Interviewer: The target is the chemotaxis protein CheW from Alphaproteobacteria, with this sequence: MAASESAREVVTLEMQGEVFAIDAHWVREILDMVPVTEVPNARPFVSGLINVRGKVVPLADLRLRFGMPQSPPTVDTRVIVIDAMVDGEPTAVGILADRVYEVTEIAPAAIEETPRIGLRWRPEYISGIGKLGGDFIIILDMEQVLAVGSAAAQ

The starting minibinder is: HLYYVADYLKIKREQFERIYRQQEYLHNNAQSPESEKVFDEHLEFLTEIVGSERLARSLLRKMQIAFSEGRMSYEYDPATDIVTLILEAPRPFR

Structure prediction before any mutation:
């Protein structure tokens, strides 16, 4: 059971030219970009509210969380709707992505194979490293990335 | 050069027509409250076809991406009345 149990299904996405992965079990659906209602005094990584099937869902722009520049949306921009736990309650959150690539299985990789990753991203936001098609990909820790993601946090 | 990888599903024509209509509706009506019921029905139907909610959710996510990028296609065999649903994967990123 070792190889099949160590592989994880992920959704791969792009933010500012960098490729990341989110465990698929977080992901409810993947949408084209929808209009955003801006909120005053938004937290650093919440860029507004969106309407998903009639429900109000916060939109997180993780480029803000990671100190990346923001680019305007394009035809490739997607919203990845995930199910998170906020204060013990299931809460939908939209994750803004410059592009979504695929849903696929990814094999784990040791960090010593990717020394450049340790120089660029905070370890608290990394659930692991995966290898896909000869490339190493950061698997995001969505619990840590969104730990203070509500409008009431920070 | 990397090979282009696709997912395939063989289903009856009427099942394909329902899946396609539901996917198209959901894609075009993502903000409508009425689409919530269609989303639930779509996922339940996929689950019935593939036999597992986990597999149905995997298929749903793949269909959402492929449909949005024009990579969802099909081949129909009139002798068997079977459709092969094709979800073409993008080339791996670099």
């Amino acid at each position: 059971m070792a190889a099949s149990e160590s592989a994880r299904e992920v959704v791969t996405l792009e933010m500012q030219g960098e490729v990341f992965a989110i465990d698929a079990h977080w992901v409810r659906e993947i949408l084209d970009m929808v209009p955003v209602t801006e909120v005053p005094n938004a937290r650093p990584f919440v860029s507004g509210l969106i309407n998903v099937r009639g429900k109000v869902v916060p939109l997180a722009d993780l480029r803000l969380r990671f100190g990346m520049p923001q680019s305007p949306p394009t035809v490739d921009t997607r919203v990845i709707v995930i199910d998170a736990m906020v204060d013990g309650e299931p809460t939908a959150v939209g994750i803004l992505a410059d592009r979504v690539y695929e849903v696929t299985e990814i094999a784990p990789a040791a960090i010593e194979e990717t020394p450049r990753i340790g120089l660029r991203w905070r370890p608290e936001y990394i659930s692991g490293i995966g290898k896909l098609g000869g490339d190493f990909i950061i698997i995001l820790d969505m619990e840590q990335v969104l730990a203070v993601g509500s409008a009431a946090a920070q | 050069h990397l090979y282009y990888v696709a997912d395939y599903l063989k289903i009856k024509r009427e099942q394909f027509e329902r899946i396609y209509r539901q996917q198209e509706y959901l894609h075009n009506n993502a903000q409508s409250p009425e689409s919530e019921k269609v989303f639930d029905e779509h996922l339940e139907f996929l689950t019935e076809i593939v036999g597992s909610e986990r597999l149905a959710r995997s298929l749903l996510r793949k269909m959402q991406i492929a449909f949005s990028e024009g990579r969802m296609s099909y081949e129909y065999d009139p002798a068997t009345d079977i459709v092969t649903l094709i979800l073409e994967a993008p080339r791996p990123f670099r």

Designer: All structures and binding effects here are computed by a model, not measured.

Interviewer: What does K62D, in the binder's third helix, do?

Designer: Predicted binding is far weaker. K62 rests against the target's V103, and with aspartate the model finds no reliable way to place the binder. Lysine's long hydrocarbon stem probably suits that valine better than a short, negatively charged side chain does.

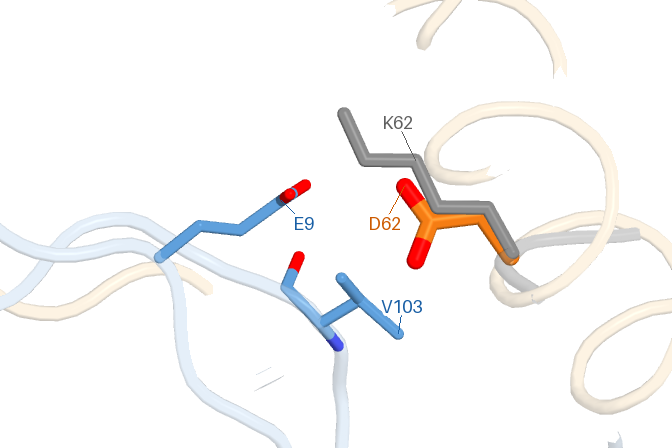
K62D beside target residues E9 and V103, with the old side chain in gray, the new one in orange and the target's residues in blue. The close-ups each come from a single predicted structure, whose polar contacts are dashed; some don't hold up in repeat predictions, and the text doesn't count them.

Interviewer: And Q31N, in the loop before the binder's second helix?

Designer: It is predicted to impair binding severely. Q31 lies against the target's V34 and N51 and makes backbone hydrogen bonds with N51 and G54. The mutant has no dependable pose. Asparagine keeps the amide but is one carbon shorter, so reach may matter here.

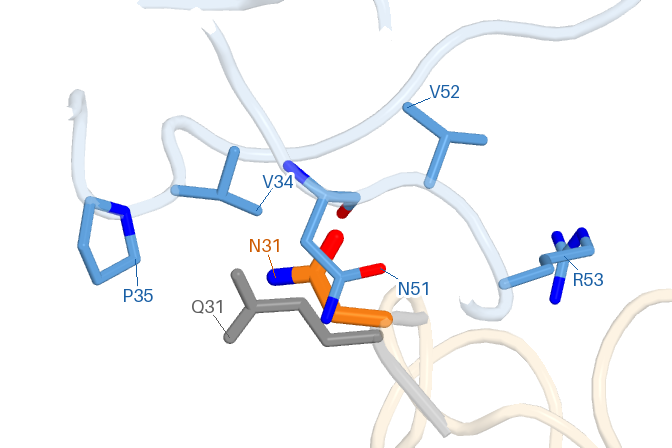
Q31N with target residues V34, P35, N51, V52 and R53.

Interviewer: What about I65V in the third helix?

Designer: That mutant is far inferior by the score. The binder's I65 nestles against I30, V100 and E102 on the target's strands. Valine is also branched and nonpolar, yet the binding mode becomes uncertain, perhaps because it fills this largely hydrophobic patch less completely.

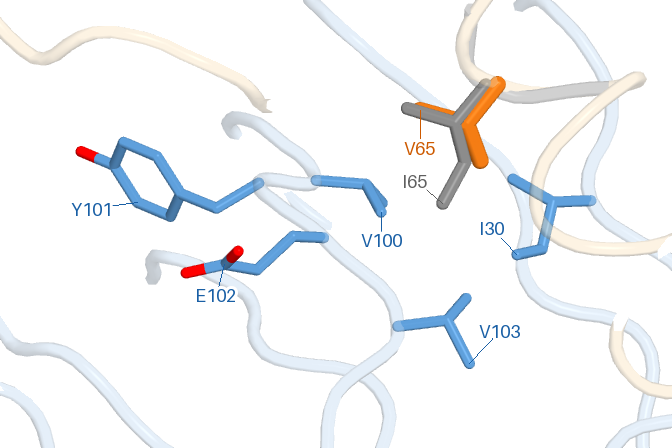
I65V among target residues I30, V100, Y101, E102 and V103.

Interviewer: How does F39H, in the second helix, fare?

Designer: Predicted binding is sharply reduced. The binder's F39 lies on the target's E29 and R53, charged residues whose carbon stems can support a ring. Histidine is smaller and more polar and may cover them poorly, though its complex is too uncertain to show that.

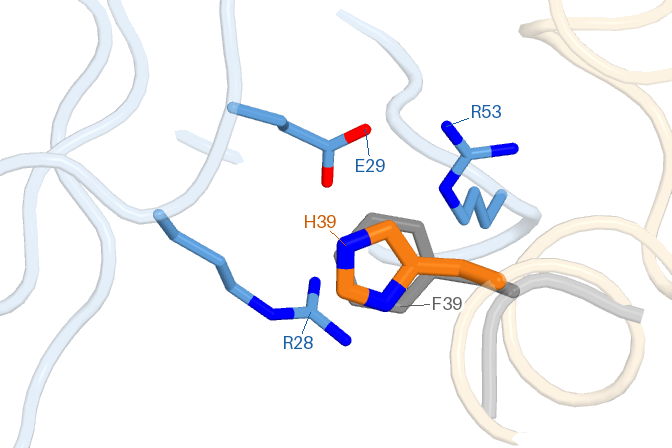
F39H near target residues R28, E29 and R53.

Interviewer: What happens with E36K, in the same helix?

Designer: It is predicted to weaken binding greatly. The binder's E36 leans on the target's R53 and forms a salt bridge with its K55. Lysine would bring a positive charge up to two others, a likely reason the mutant has no convincing placement.

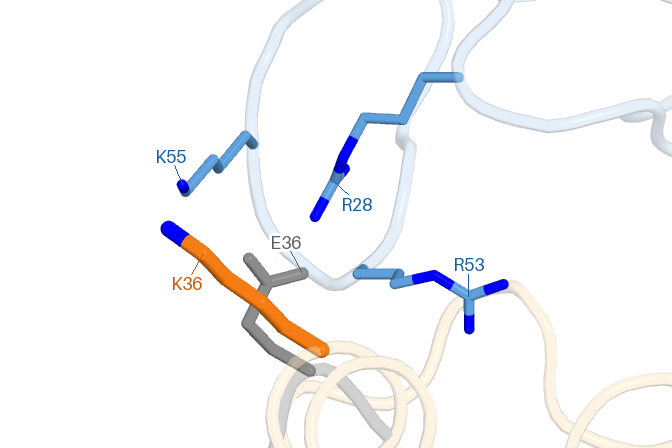
E36K with target residues R28, R53 and K55.

Interviewer: And S68D in the third helix?

Designer: Predicted binding is much weaker. The binder's S68 hydrogen-bonds to the target's D32 and R78, and the mutant gives no trustworthy complex. A hydroxyl can both donate and accept hydrogen bonds. Aspartate might suit the arginine, but it probably repels the target's own aspartate.

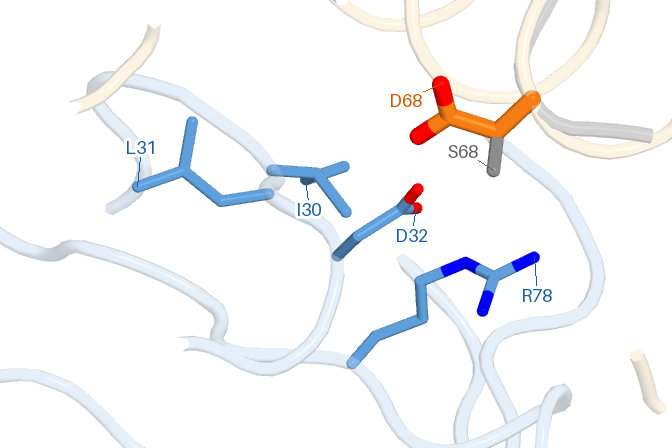
S68D beside target residues I30, L31, D32 and R78.

Interviewer: What does F39D do?

Designer: It is far inferior by the score, with no settled pose. Aspartate removes the ring that covers the target's E29 and R53 and would put a negative charge near that glutamate. Any attraction to the arginine apparently fails to compensate.

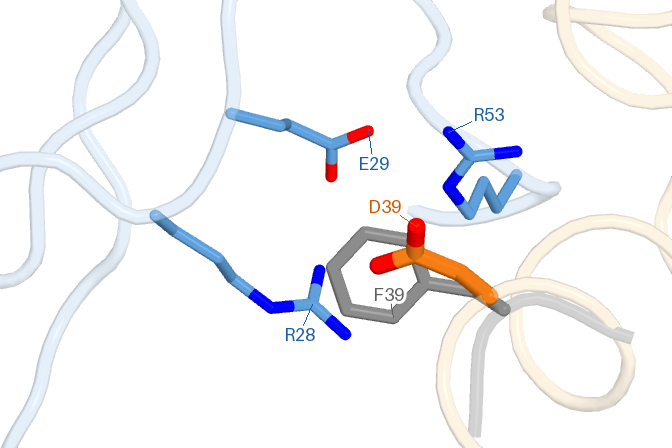
F39D near target residues R28, E29 and R53.

Interviewer: How about Q31R?

Designer: Predicted binding is greatly reduced, and the model cannot dock the mutant with confidence. Arginine is longer than glutamine and charged, so it may not fit against the target's V34 and N51. Taken with asparagine, this suggests a site that needs a particular size.

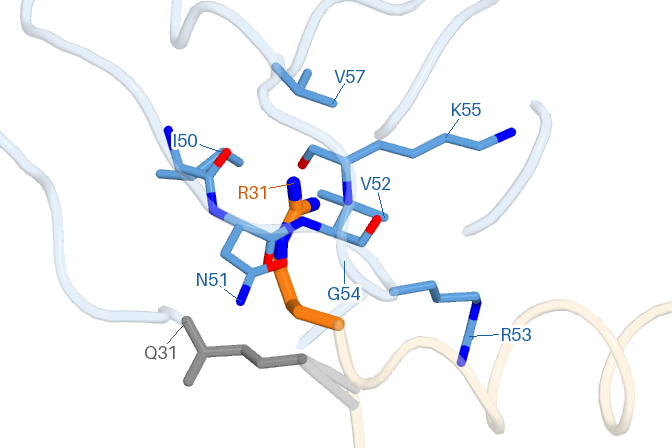
Q31R among target residues including N51, R53, G54 and K55.

Interviewer: What comes of S73T, in the binder's second strand?

Designer: Predicted binding is stronger, and this mutant becomes the baseline. Neither serine nor threonine keeps a steady contact with the target, so the contacts don't explain the gain. Threonine generally favors strands and might steady the binder's fold.

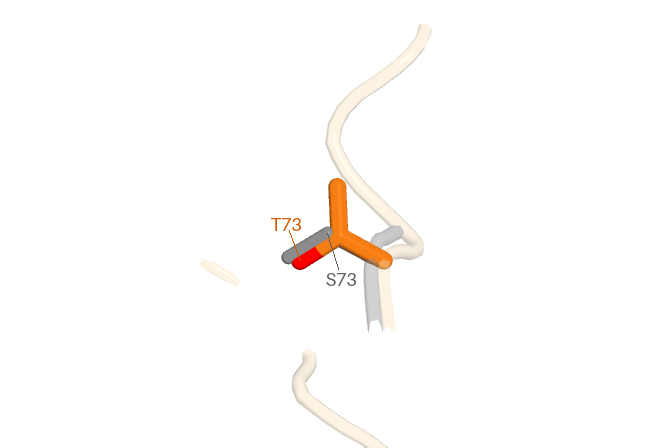
S73T, with no target residue close enough to be drawn.

Interviewer: On that baseline, what does F93I do in the binder's tail?

Designer: It is predicted to impair binding heavily. F93 sits against the target's V19, Y101, L132 and I137, a hydrophobic group, and the mutant's placement is unreliable. Isoleucine is hydrophobic too, so its shape, with a branch right beside the backbone, may be the difficulty.

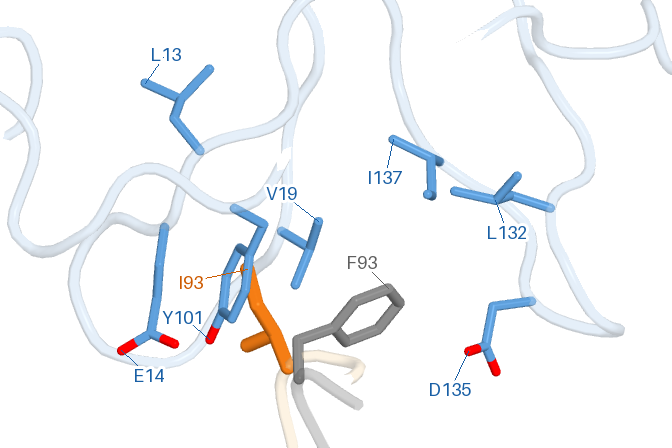
F93I with target residues including V19, Y101, L132 and I137.

Interviewer: And F39V?

Designer: Predicted binding is far weaker, with no credible pose. Valine is nonpolar but probably too short to span the target's E29 and R53. With histidine and aspartate also faring badly, the position seems to need a broad nonpolar face.

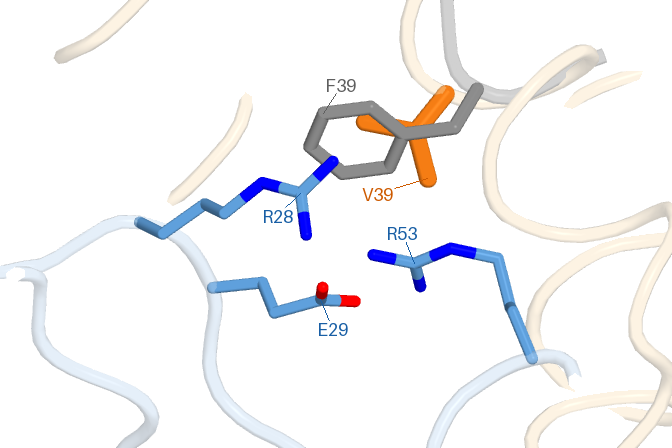
F39V near target residues R28, E29 and R53.

Interviewer: What about S35G, early in the second helix?

Designer: That is predicted to weaken binding markedly. The binder's S35 touches the target's R53 in the baseline, while the mutant's position is uncertain. Glycine removes the side chain and tends to loosen helices, and either effect could be responsible.

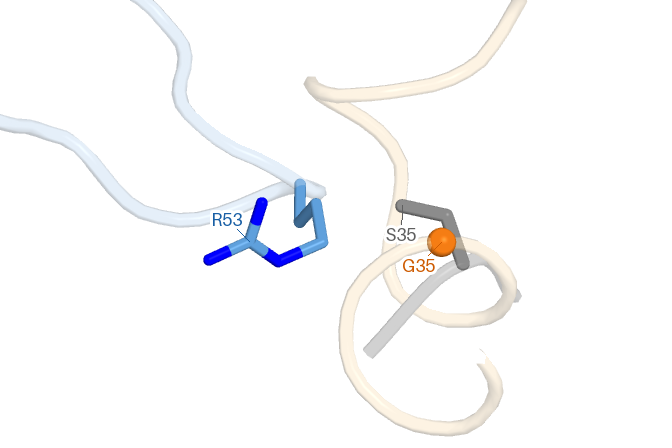
S35G beside target residue R53.

Interviewer: How does Q31N fare with S73T present?

Designer: It is again far inferior by the score. In this baseline the glutamine still meets the target's V34, N51 and G54, and asparagine again yields no dependable complex. The need for its full length seems to hold in both backgrounds.

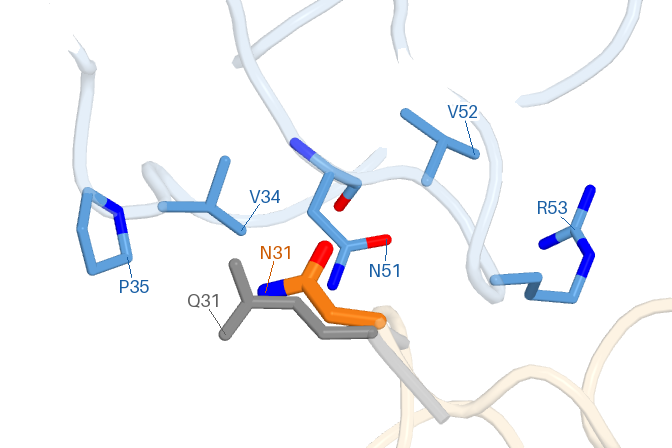
Q31N with target residues V34, P35, N51, V52 and R53.

Interviewer: What does S32D, the next position in that binder loop, do?

Designer: It is predicted to improve binding and joins S73T in the baseline. Serine and aspartate alike only graze the target's R53 and G54, and the changes appear nearby. The binder's L26 gains packing and a backbone hydrogen bond with R53, and its S35 switches from packing against that arginine to hydrogen-bonding with it. Meanwhile the binder's Q31 loses its backbone bond to G54, and its E36 loses a salt bridge to R53. The aspartate may help the loop settle differently around the arginine.

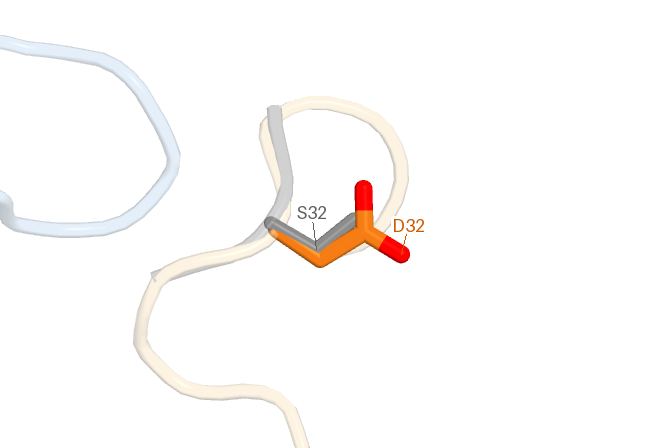
The binder's S32D, with no target residue near enough to be drawn.

Interviewer: And P33G, at the start of the second helix?

Designer: Predicted binding is much reduced. The binder's P33 rests on the target's G54, and the mutant has no clear binding mode. Proline restrains the backbone and offers a small nonpolar surface. Glycine does neither, which may leave the adjoining loop too mobile.

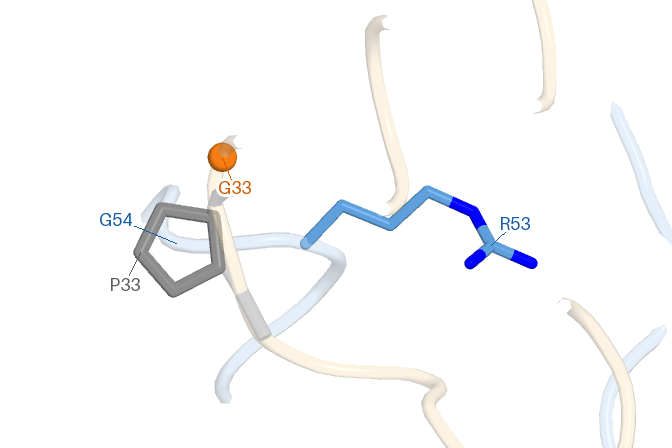
P33G beside target residues R53 and G54.

Interviewer: What happens with F93L?

Designer: Predicted binding is essentially unchanged, so the baseline keeps phenylalanine. Here F93 contacts the target's V19 and Y101, whereas leucine reaches only Y101. Elsewhere, the binder's A30 picks up the target's L31, and the binder's F39 loses the target's R53. A ring thus seems dispensable. Leucine branches farther out than isoleucine and may fit more easily, though those two mutants come from different baselines.

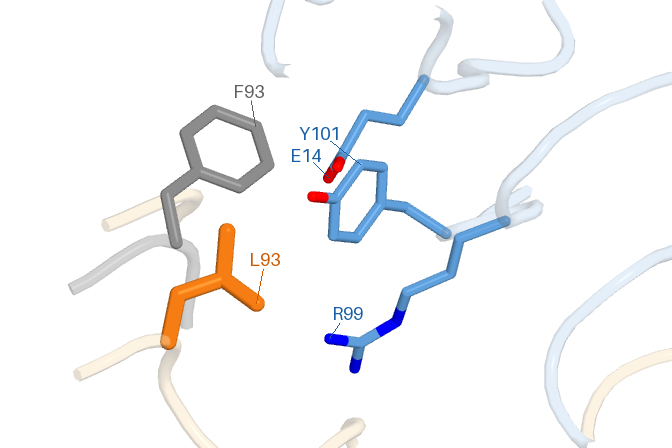
F93L with target residues E14, R99 and Y101.

Interviewer: How about R61I in the third helix?

Designer: Predicted binding is far stronger, and the mutation is carried forward. The binder's R61 touches the target's A24 and V27 and hydrogen-bonds to their backbones. Isoleucine gives up those bonds and sits against the target's V27, E29, I30 and V103. That mostly nonpolar surface probably suits a compact hydrophobic side chain better than a flexible, charged one.

Other contacts shift too. The binder's Q31 regains its backbone bond to the target's G54, and the target's R78 gains a backbone hydrogen bond with binder S68 and a salt bridge with binder E69. Binder R91 no longer sits close to the like-charged target R99, while binder P90 and F93 lose their packing against target E102 and Y101, respectively.

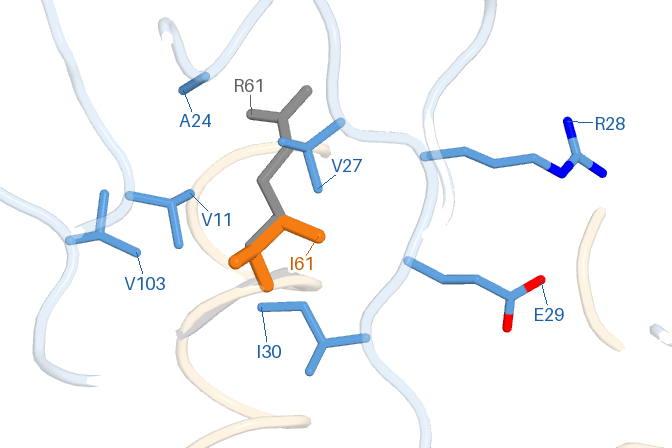
R61I among target residues including A24, V27, E29, I30 and V103.

Interviewer: What does D40A, in the second helix, do?

Designer: Predicted binding is about the same, and the baseline stays as it is. The binder's D40 only brushes the target's R28, and alanine makes no lasting contact, so the charge seems to add little. The backbone bond between binder Q31 and target G54 also drops out, without evident cost.

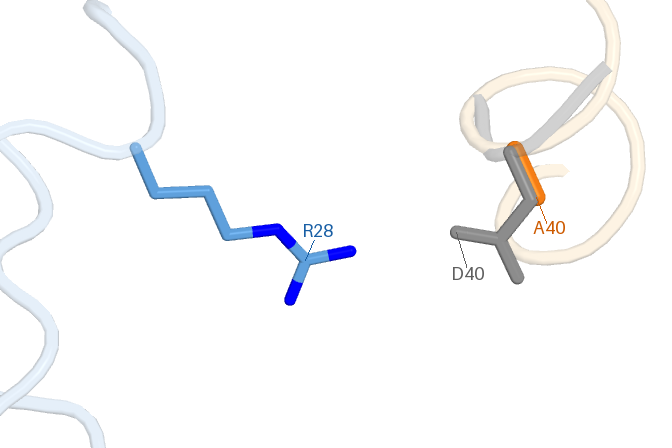
D40A beside target residue R28.

Interviewer: Which design comes out best overall?

Designer: The one carrying S32D, R61I and S73T, whose predicted binding is far stronger than the starting design's and whose interface is modelled with confidence: HLYYVADYLKIKREQFERIYRQQEYLHNNAQDPESEKVFDEHLEFLTEIVGSERLARSLLIKMQIAFSEGRMTYEYDPATDIVTLILEAPRPFR

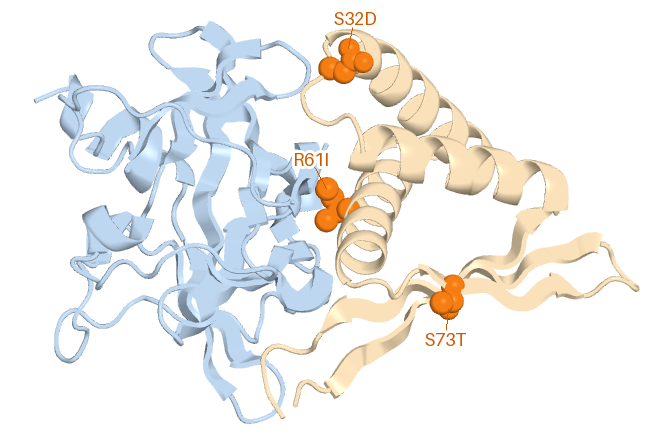
The whole final complex, with the target in pale blue, the binder in pale orange and the side chains changed by S32D, R61I and S73T as orange spheres.

Interviewer: So what does this target want from a binder?

Designer: The predictions favor a helix that lays hydrophobic side chains on the target's V27, I30, V100 and V103. In the binder that means isoleucines at 61 and 65, with the long stem of K62 alongside. At the polar edge, a small neutral S68 suits the target's D32, and E69 pairs with the target's R78 and R99.

Around the target's R53 and G54 loop, they favor glutamine at binder position 31, aspartate at 32, proline at 33, serine at 35 and a negative charge at 36 facing the target's K55. Position 39 prefers phenylalanine against the target's E29. In the tail, 93 takes phenylalanine or leucine, and away from the interface threonine is favored at 73.

They disfavor reversing the charge at binder position 36, placing aspartate at 62 or 68, shrinking 39 or 65, swapping 31 for asparagine or arginine, and using glycine at 33 or 35 or isoleucine at 93. Even the loss of one carbon at a closely fitted position can carry a large predicted cost.